Designing a Minibinder Against the DNA-Binding Protein HU

The target is HU, a small bacterial protein that binds DNA and helps to organise the chromosome. Its sequence is MNKGELVDAIAKKAAEKGVTVNKKTADEVLSATLEVIIDTVASGDKVTLVGFGSFEARDRKAREGRNPKTGEKMEIPATKVPAFSAGKSFKEQVSPPSD

The binder is an 89-residue minibinder built from three helices. Its starting sequence is SSKNAKKIKVIAIFITQIQPHIRYIRRKIRKGKLSPKKRRKAEQALEILLVLLEMLQDRFKKAGGTPEAQEAASEEGEEAGEEAVAELQ

The predicted pose of the binder on its target:
Amino acid sequence: MNKGELVDAIAKKAAEKGVTVNKKTADEVLSATLEVIIDTVASGDKVTLVGFGSFEARDRKAREGRNPKTGEKMEIPATKVPAFSAGKSFKEQVSPPSD
Amino acid sequence: SSKNAKKIKVIAIFITQIQPHIRYIRRKIRKGKLSPKKRRKAEQALEILLVLLEMLQDRFKKAGGTPEAQEAASEEGEEAGEEAVAELQ
């Protein structure tokens, strides 16, 4: 599945729920959704999509690392790192059947 | 601006942290222990992640991201993605 095929599937799913959108509108909404997620995480906040997962900025402690250009040791300061975490529903979809 | 630079970094990190999730799902499908219904859903999840990856790569280029910026984010993104996948297990 490519982006165009996903946009088509989104428009069809919305129509099944009684929401008519053309492909162009569905594409624009999908793109805006991703942009809002990126902006929110860049500002240090979290986006939770119930039934899918969350996008957040996680705290990382200061640690020792390597300069990628020189290989020299350097201290990596404490920082916030973007992270995606799969939600419960997503985990259940890829889990084996319960015994 | 610094806002754009933060966005480029966020995008680059998400691009690389999705890879461990793709590998995890492919491994679950390959092992063949999923019911037919769960296998179909896992394949759908995989295809969605691949589309998300494509969209992130497109946004990266449009925001002015460079191969150097992607390389700088790669270690950080891989580590975060591996940690998130470990939480699935």
């Amino acid at each position: 599945m490519n982006k165009g095929e996903l946009v088509d599937a989104i428009a069809k799913k919305a129509a099944e729920k009684g929401v008519t959108v053309n492909k162009k509108t569905a594409d624009e909404v999908l793109s805006a959704t991703l942009e809002v997620i990126i902006d929110t995480v860049a500002s240090g906040d979290k986006v939770t999509l119930v039934g899918f997962g969350s996008f957040e900025a996680r705290d990382r402690k200061a640690r020792e690392g390597r300069n990628p250009k020189t290989g020299e040791k350097m201290e990596i300061p404490a920082t916030k790192v973007p992270a995606f975490s799969a939600g419960k529903s997503f985990k259940e979809q890829v889990s084996p059947p319960s015994d | 601006s610094s806002k754009n630079a933060k966005k480029i970094k966020v995008i680059a990190i998400f691009i690389t942290q999705i890879q461990p999730h793709i590998r995890y799902i492919r491994r679950k499908i390959r092992k063949g222990k999923l019911s037919p219904k769960k296998r179909r859903k896992a394949e759908q999840a995989l295809e969605i992640l691949l589309v998300l990856l494509e969209m992130l790569q497109d946004r990266f280029k449009k925001a002015g991201g460079t191969p150097e910026a992607q390389e700088a984010a790669s270690e950080e993104g891989e580590e975060a993605g591996e940690e998130a996948v470990a939480e699935l297990q």

Every structure and ranking here comes from a computer model's prediction; no binding has been measured.

In the starting design, binder helix 1 lies along a greasy strip of the target. Val10, Ile13 and Phe14 meet target residues Val41, Ala42, Phe55 and Pro82, while Lys7 forms salt bridges with target Glu35 and Asp39. Binder helix 2 covers the target's first residues and Leu34, using Val51, Met55 and Leu56. Binder helix 3 is more polar: Glu79 and Glu87 pair with target Arg58 and Arg60. This design is the first reference, and each trial is compared with the reference of the moment.

Trial 1. The substitution is A84V, on binder helix 3. Predicted affinity decreases, so the reference stays. Ala84 sits at the edge of the interface, only just reaching target Phe84. Val84 is not placed with confidence, so the model shows no new contact to set against the loss. The larger side chain may simply fit poorly here.

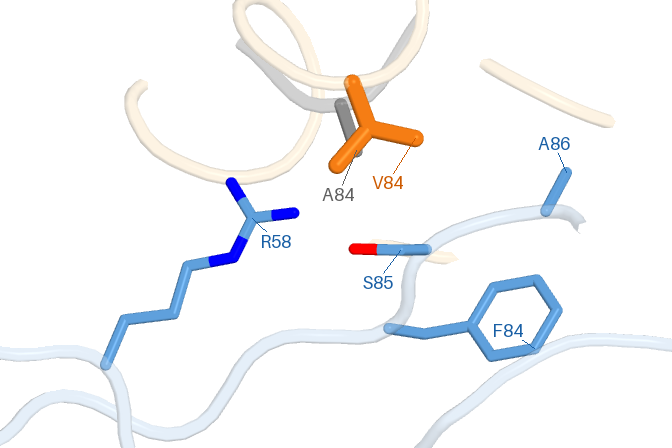
A84V in trial 1, with target residues Arg58, Phe84, Ser85 and Ala86; the old side chain is gray, the new one orange and the target blue. Here and below, any dashes link polar atoms that lie close in one sampled model; a bond that most other predictions lack is treated as absent in the text.

Trial 2. Here L49M + E79K changes helices 2 and 3 together. The computed ranking hardly moves, and the reference is kept. Leu49 has only marginal contact with target Phe90, whereas Met49 rests on Phe52, Phe84 and Phe90. Glu79, however, gives up its salt bridge with target Arg60, and Lys79 puts positive charge near Arg60 and Arg63. A gain at one site may be cancelling a loss at the other, but the pair cannot show this.

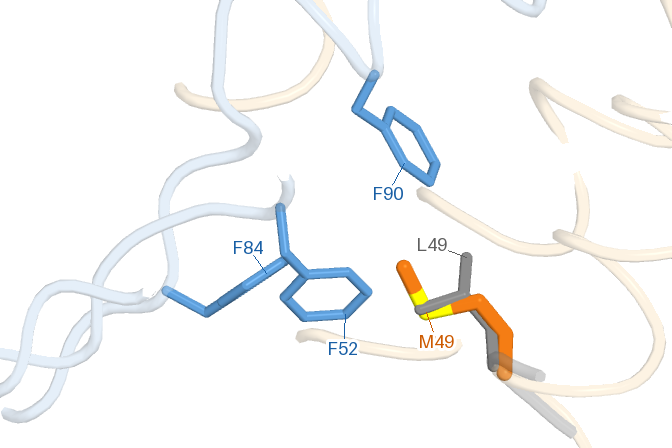
L49M in trial 2, with target residues Phe52, Phe84 and Phe90.

Trial 3. The set is K9R + K38N + A45G. It is superior by the score and becomes the new reference. Arg9 hydrogen-bonds to the backbone of target Lys80, where Lys9 had no steady contact. Asn38 exchanges Lys38's contacts with target Ser95 for one with Pro96, and Gly45 nearly loses touch with Phe90. Binder Tyr24 also gains a hydrogen bond to Ser95. The added Arg9 bond may help, though nothing separates the three changes.

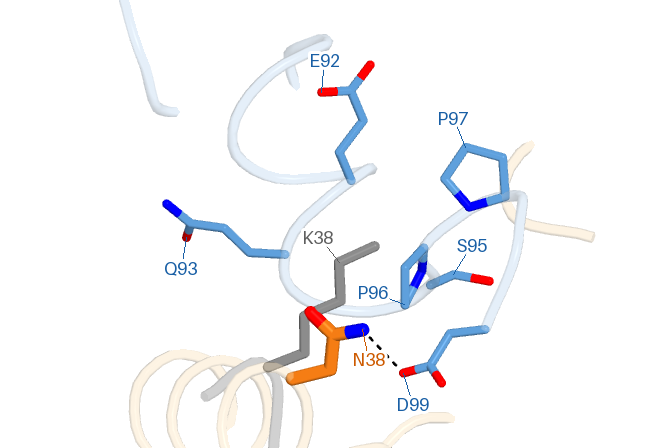
K38N in trial 3, with target residues Glu92, Gln93, Ser95, Pro96, Pro97 and Asp99.

Trial 4. I13M is a single change on helix 1. Computed binding goes up, and Met13 is carried forward. Both side chains lie against target Pro82, so the direct contact is much the same. Nearby, His21 regains Phe84 and Tyr24 moves from Ser95 to Val94, while Asn38 loses Pro96. These mixed shifts do not clearly explain the gain; methionine is at least nonpolar enough for this greasy spot.

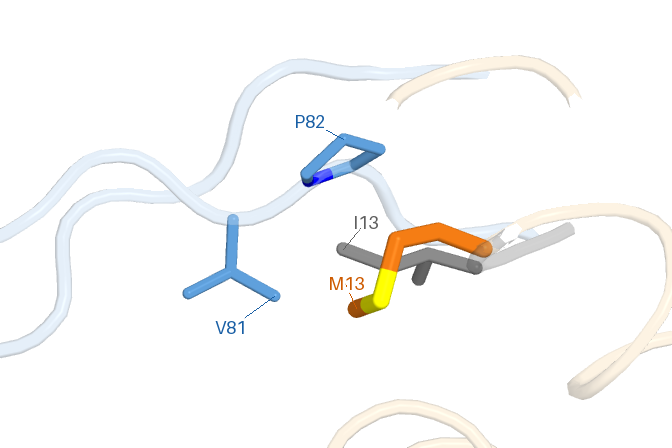
I13M in trial 4, with target residues Val81 and Pro82.

Trial 5. Q17F + L52W + M55V alters three contact residues at once. Predicted affinity is far lower, and the reference is unchanged. Gln17 had hydrogen-bonded to the backbone of target Pro82 and Phe84, Leu52 had touched Leu34 and Phe55, and Met55 had covered Lys3, Leu30 and Leu34. None of the three replacements is placed confidently. Phenylalanine cannot replace glutamine's side-chain hydrogen bonds, which may be part of the cost, but the blame cannot be divided.

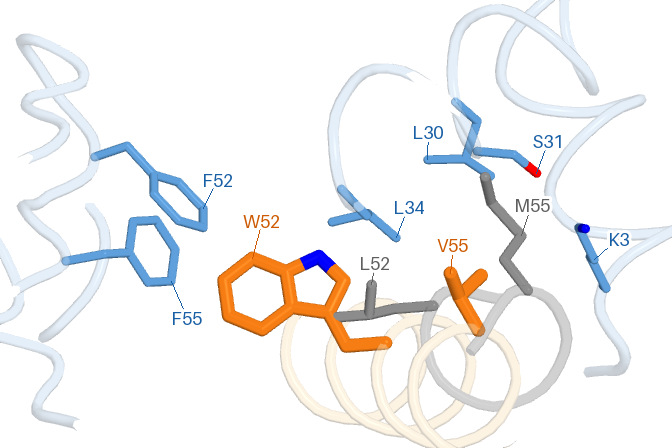
L52W and M55V in trial 5, with target residues Lys3, Leu30, Ser31, Leu34, Phe52 and Phe55.

Trial 6. K7R swaps one positive side chain for another. The score barely distinguishes the two, so Lys7 remains in the reference. Arg7 keeps the salt bridges with target Glu35 and Asp39 and the contact with Ile38. Retaining the charge is the likely reason that so little changes.

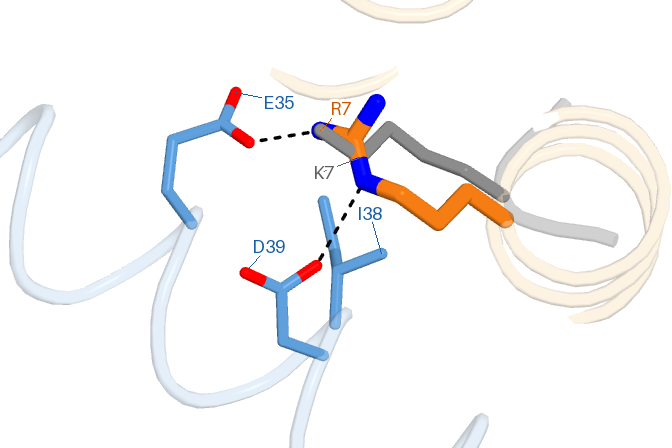
K7R in trial 6, with target residues Glu35, Ile38 and Asp39.

Trial 7. The combination is M13W + Q17L + M55F. It is inferior by a wide margin, and the reference stands. The old residues touched Pro82 (Met13), bonded to the backbone of Pro82 and Phe84 (Gln17) and covered Lys3, Leu30 and Leu34 (Met55). All three new side chains lack a confident position. Leucine, like phenylalanine before it, cannot make glutamine's hydrogen bonds, yet the other two changes could matter as much.

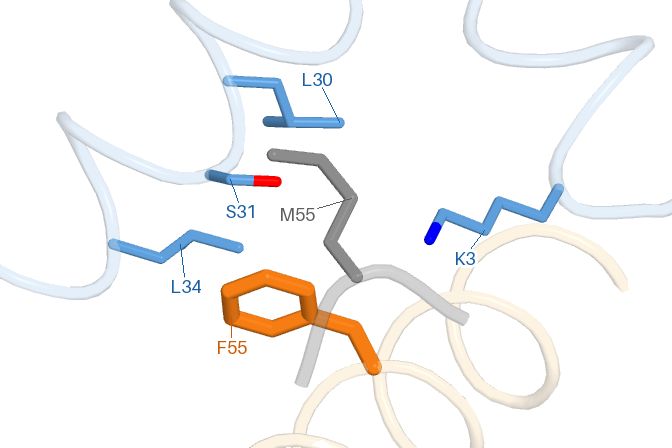
M55F in trial 7, with target residues Lys3, Leu30, Ser31 and Leu34.

Trial 8. K7R returns, now as K7R + L50E + R59Q. Predicted affinity is higher, and all three changes enter the reference. Arg7 keeps target Asp39 but loses its salt bridge with Glu35. Gln59 replaces Arg59's salt bridge to Glu35 with a hydrogen bond and also reaches Ile38. Position 50 has no steady contact before or after. As K7R alone made almost no difference, the gain probably depends on L50E, R59Q or the combination.

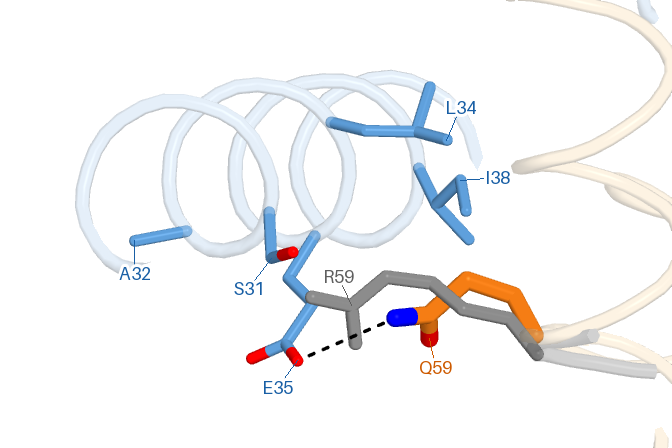
R59Q in trial 8, with target residues Ser31, Ala32, Leu34, Glu35 and Ile38.

Trial 9. With A80V, a small residue on helix 3 grows. Computed binding rises, and Val80 joins the reference. Ala80 had no steady contact; Val80 lies against target Arg60 and Ala83. The extra nonpolar surface probably outweighs the loss of Arg9's hydrogen bond to the backbone of Lys80.

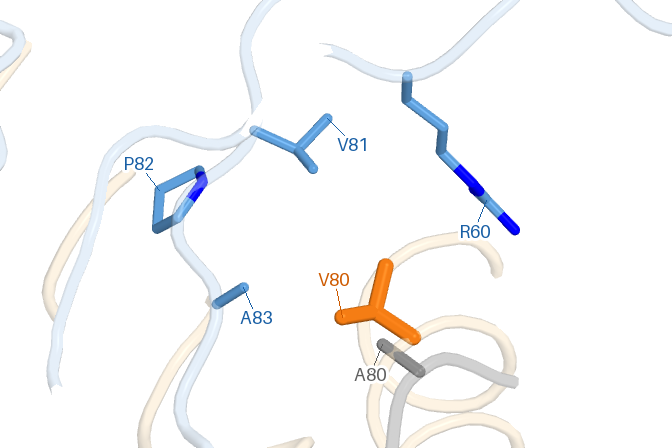
A80V in trial 9, with target residues Arg60, Val81, Pro82 and Ala83.

Trial 10. L52A trims a side chain on helix 2. Predicted affinity goes down, and Leu52 is retained. Leu52 touches target Phe52 and Phe55, but Ala52 reaches neither steadily. Binder Phe14, Ile18 and Leu49 also lose contact with Phe84. The shorter side chain probably leaves this aromatic patch less well covered.

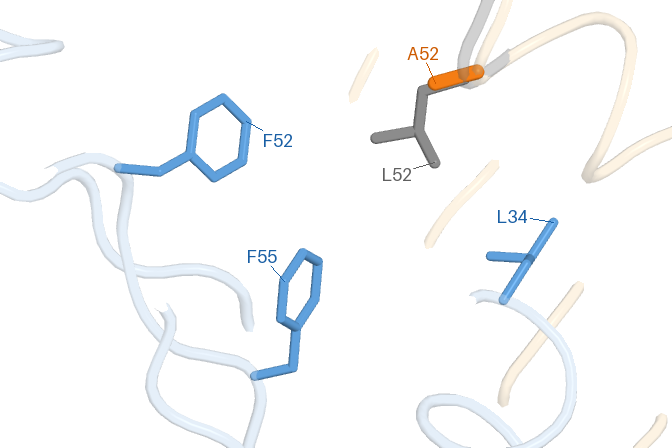
L52A in trial 10, with target residues Leu34, Phe52 and Phe55.

Trial 11. The substitutions are E43K + V51A, both on helix 2. The pair ranks above the reference and replaces it. Position 43 has no steady contact either way. Val51 had touched target Met1, Asn2, Lys3 and Leu6; Ala51 keeps only Met1 and Leu6 but adds a backbone-to-backbone hydrogen bond with Met1. Binder Lys28 gains hydrogen bonds to Ser95 and the backbone of Pro96. The smaller residue may allow a closer approach to Met1, though the two changes are not separated.

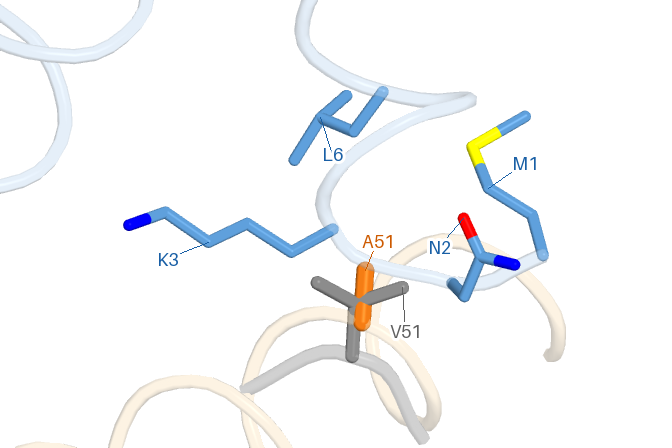
V51A in trial 11, with target residues Met1, Asn2, Lys3 and Leu6.

Trial 12. A84V is tried again, this time as A5M + A84V. The prediction is much worse, and neither change is kept. Met5, like Ala5, has no steady contact. Val84 now touches target Ser85, but binder Lys41 and Ala42 lose their backbone hydrogen bonds to Gln93. Valine at 84 also ranked lower alone, so its bulk may again be unwelcome; the share due to A5M is unknown.

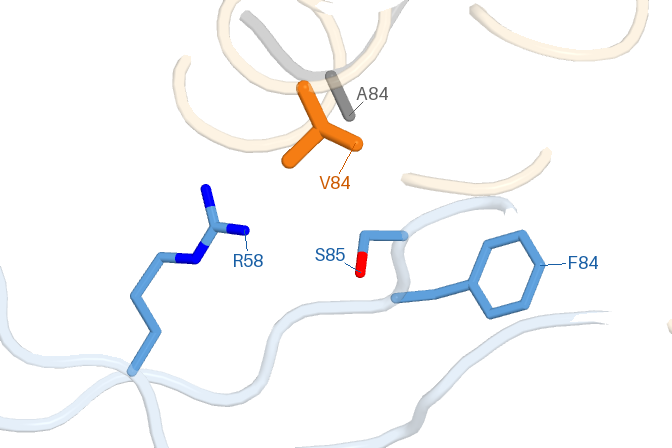
A84V in trial 12, with target residues Arg58, Phe84 and Ser85.

Trial 13. I25A + A51Q + E87L touches all three helices. By the score it is inferior, and the reference holds. Ala25 barely reaches target Val94, which Ile25 had covered. Gln51 bonds to the backbone of Met1 through its side chain, replacing Ala51's backbone-to-backbone bond. Leu87 loses the backbone hydrogen bond to Lys91. The lost nonpolar surface at position 25 may contribute, but no single change can be blamed.

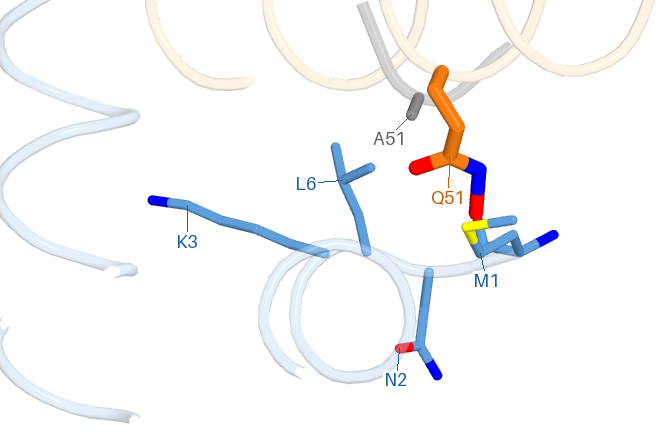
A51Q in trial 13, with target residues Met1, Asn2, Lys3 and Leu6.

Trial 14. H21M replaces a histidine on helix 1. Predicted affinity is essentially level, so His21 stays. Either side chain lies against target Phe84, which probably explains the small effect. Elsewhere, binder Glu83 gains a salt bridge with Arg58, while Tyr24 loses its hydrogen bond to Ser95.

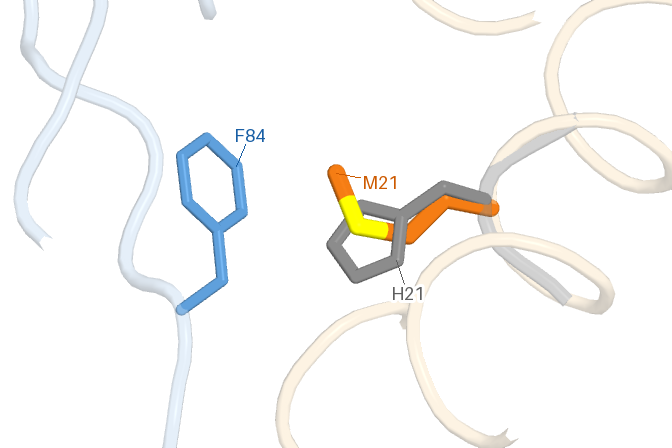
H21M in trial 14, with target residue Phe84.

Trial 15. Q44N shortens a polar side chain on helix 2. The computed ranking falls, and Gln44 is kept. Gln44 only grazes target Gln93, and Asn44 has no steady contact. Binder Lys28 also loses Ser95, and Lys41 loses its backbone hydrogen bond to Gln93. The shorter reach may matter, although the direct contact was slight to begin with.

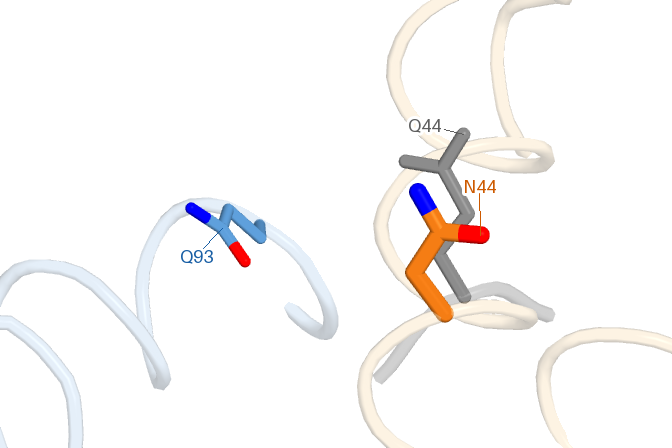
Q44N in trial 15, with target residue Gln93.

Trial 16. The set is V10M + K62N + L88W. Predicted affinity drops, leaving the reference as it was. Met10 keeps target Val41, Ala42 and Pro82 but loses Ile38. Position 62 has no steady contact before or after. Trp88 touches more residues, including Phe90 and Val94, yet loses Leu88's backbone hydrogen bond to Ser95. Lys28's hydrogen bonds to Ser95 and Pro96 disappear too. More aromatic contact evidently does not offset the rest, but the cause is not isolated.

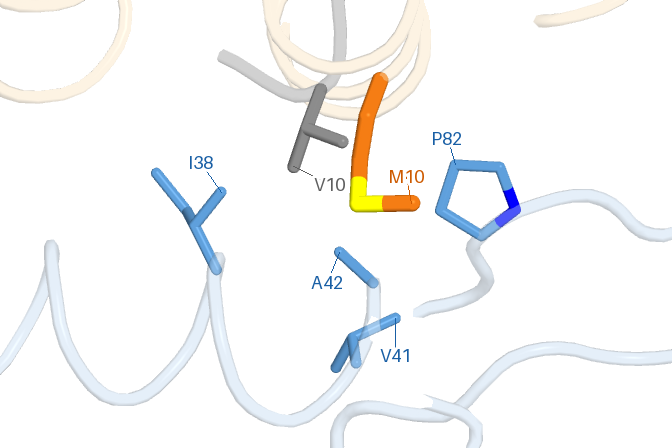
V10M in trial 16, with target residues Ile38, Val41, Ala42 and Pro82.

The best design is therefore the reference set in trial 11. It is predicted to be far better than the starting design, and its modelled interface is confident. Its sequence is SSKNAKRIRVIAMFITQIQPHIRYIRRKIRKGKLSPKNRRKAKQGLEILEALLEMLQDQFKKAGGTPEAQEAASEEGEEVGEEAVAELQ

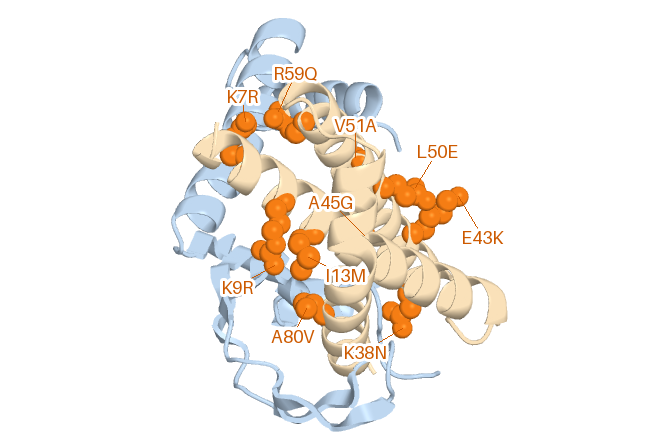
The whole final complex, with the target pale blue, the binder pale orange and the side chains that differ from the start shown as orange spheres.

What this target wants from a binder, as far as these predictions go, is a greasy core with polar contacts around it. On helix 1, they favor nonpolar side chains at 10, 11, 13 and 14, facing Ile38, Val41, Ala42 and Pro82, with methionine ahead of isoleucine at 13. Gln17 is worth keeping for its bonds to the target backbone, though both replacements came in mixed sets. Position 7 suits a positive charge near Asp39, and position 21 accepts histidine or methionine.

On helix 2, leucine at 52 is the best-supported choice, since alanine alone ranked lower. Met55 appears useful over Leu30 and Leu34, but it was never tested alone. Small Ala51 and polar Gln59 belong to improved sets, so their own value is less certain. Gln44 is favored over asparagine.

On helix 3, valine suits position 80 but not 84, where alanine is favored. Acidic residues at 79 and 83 match target Arg60 and Arg63, although the one charge reversal tested, at 79, came in a pair that ranked level. The predictions advise caution with tryptophan at 13, 52 or 88, and with giving up several contact residues at once.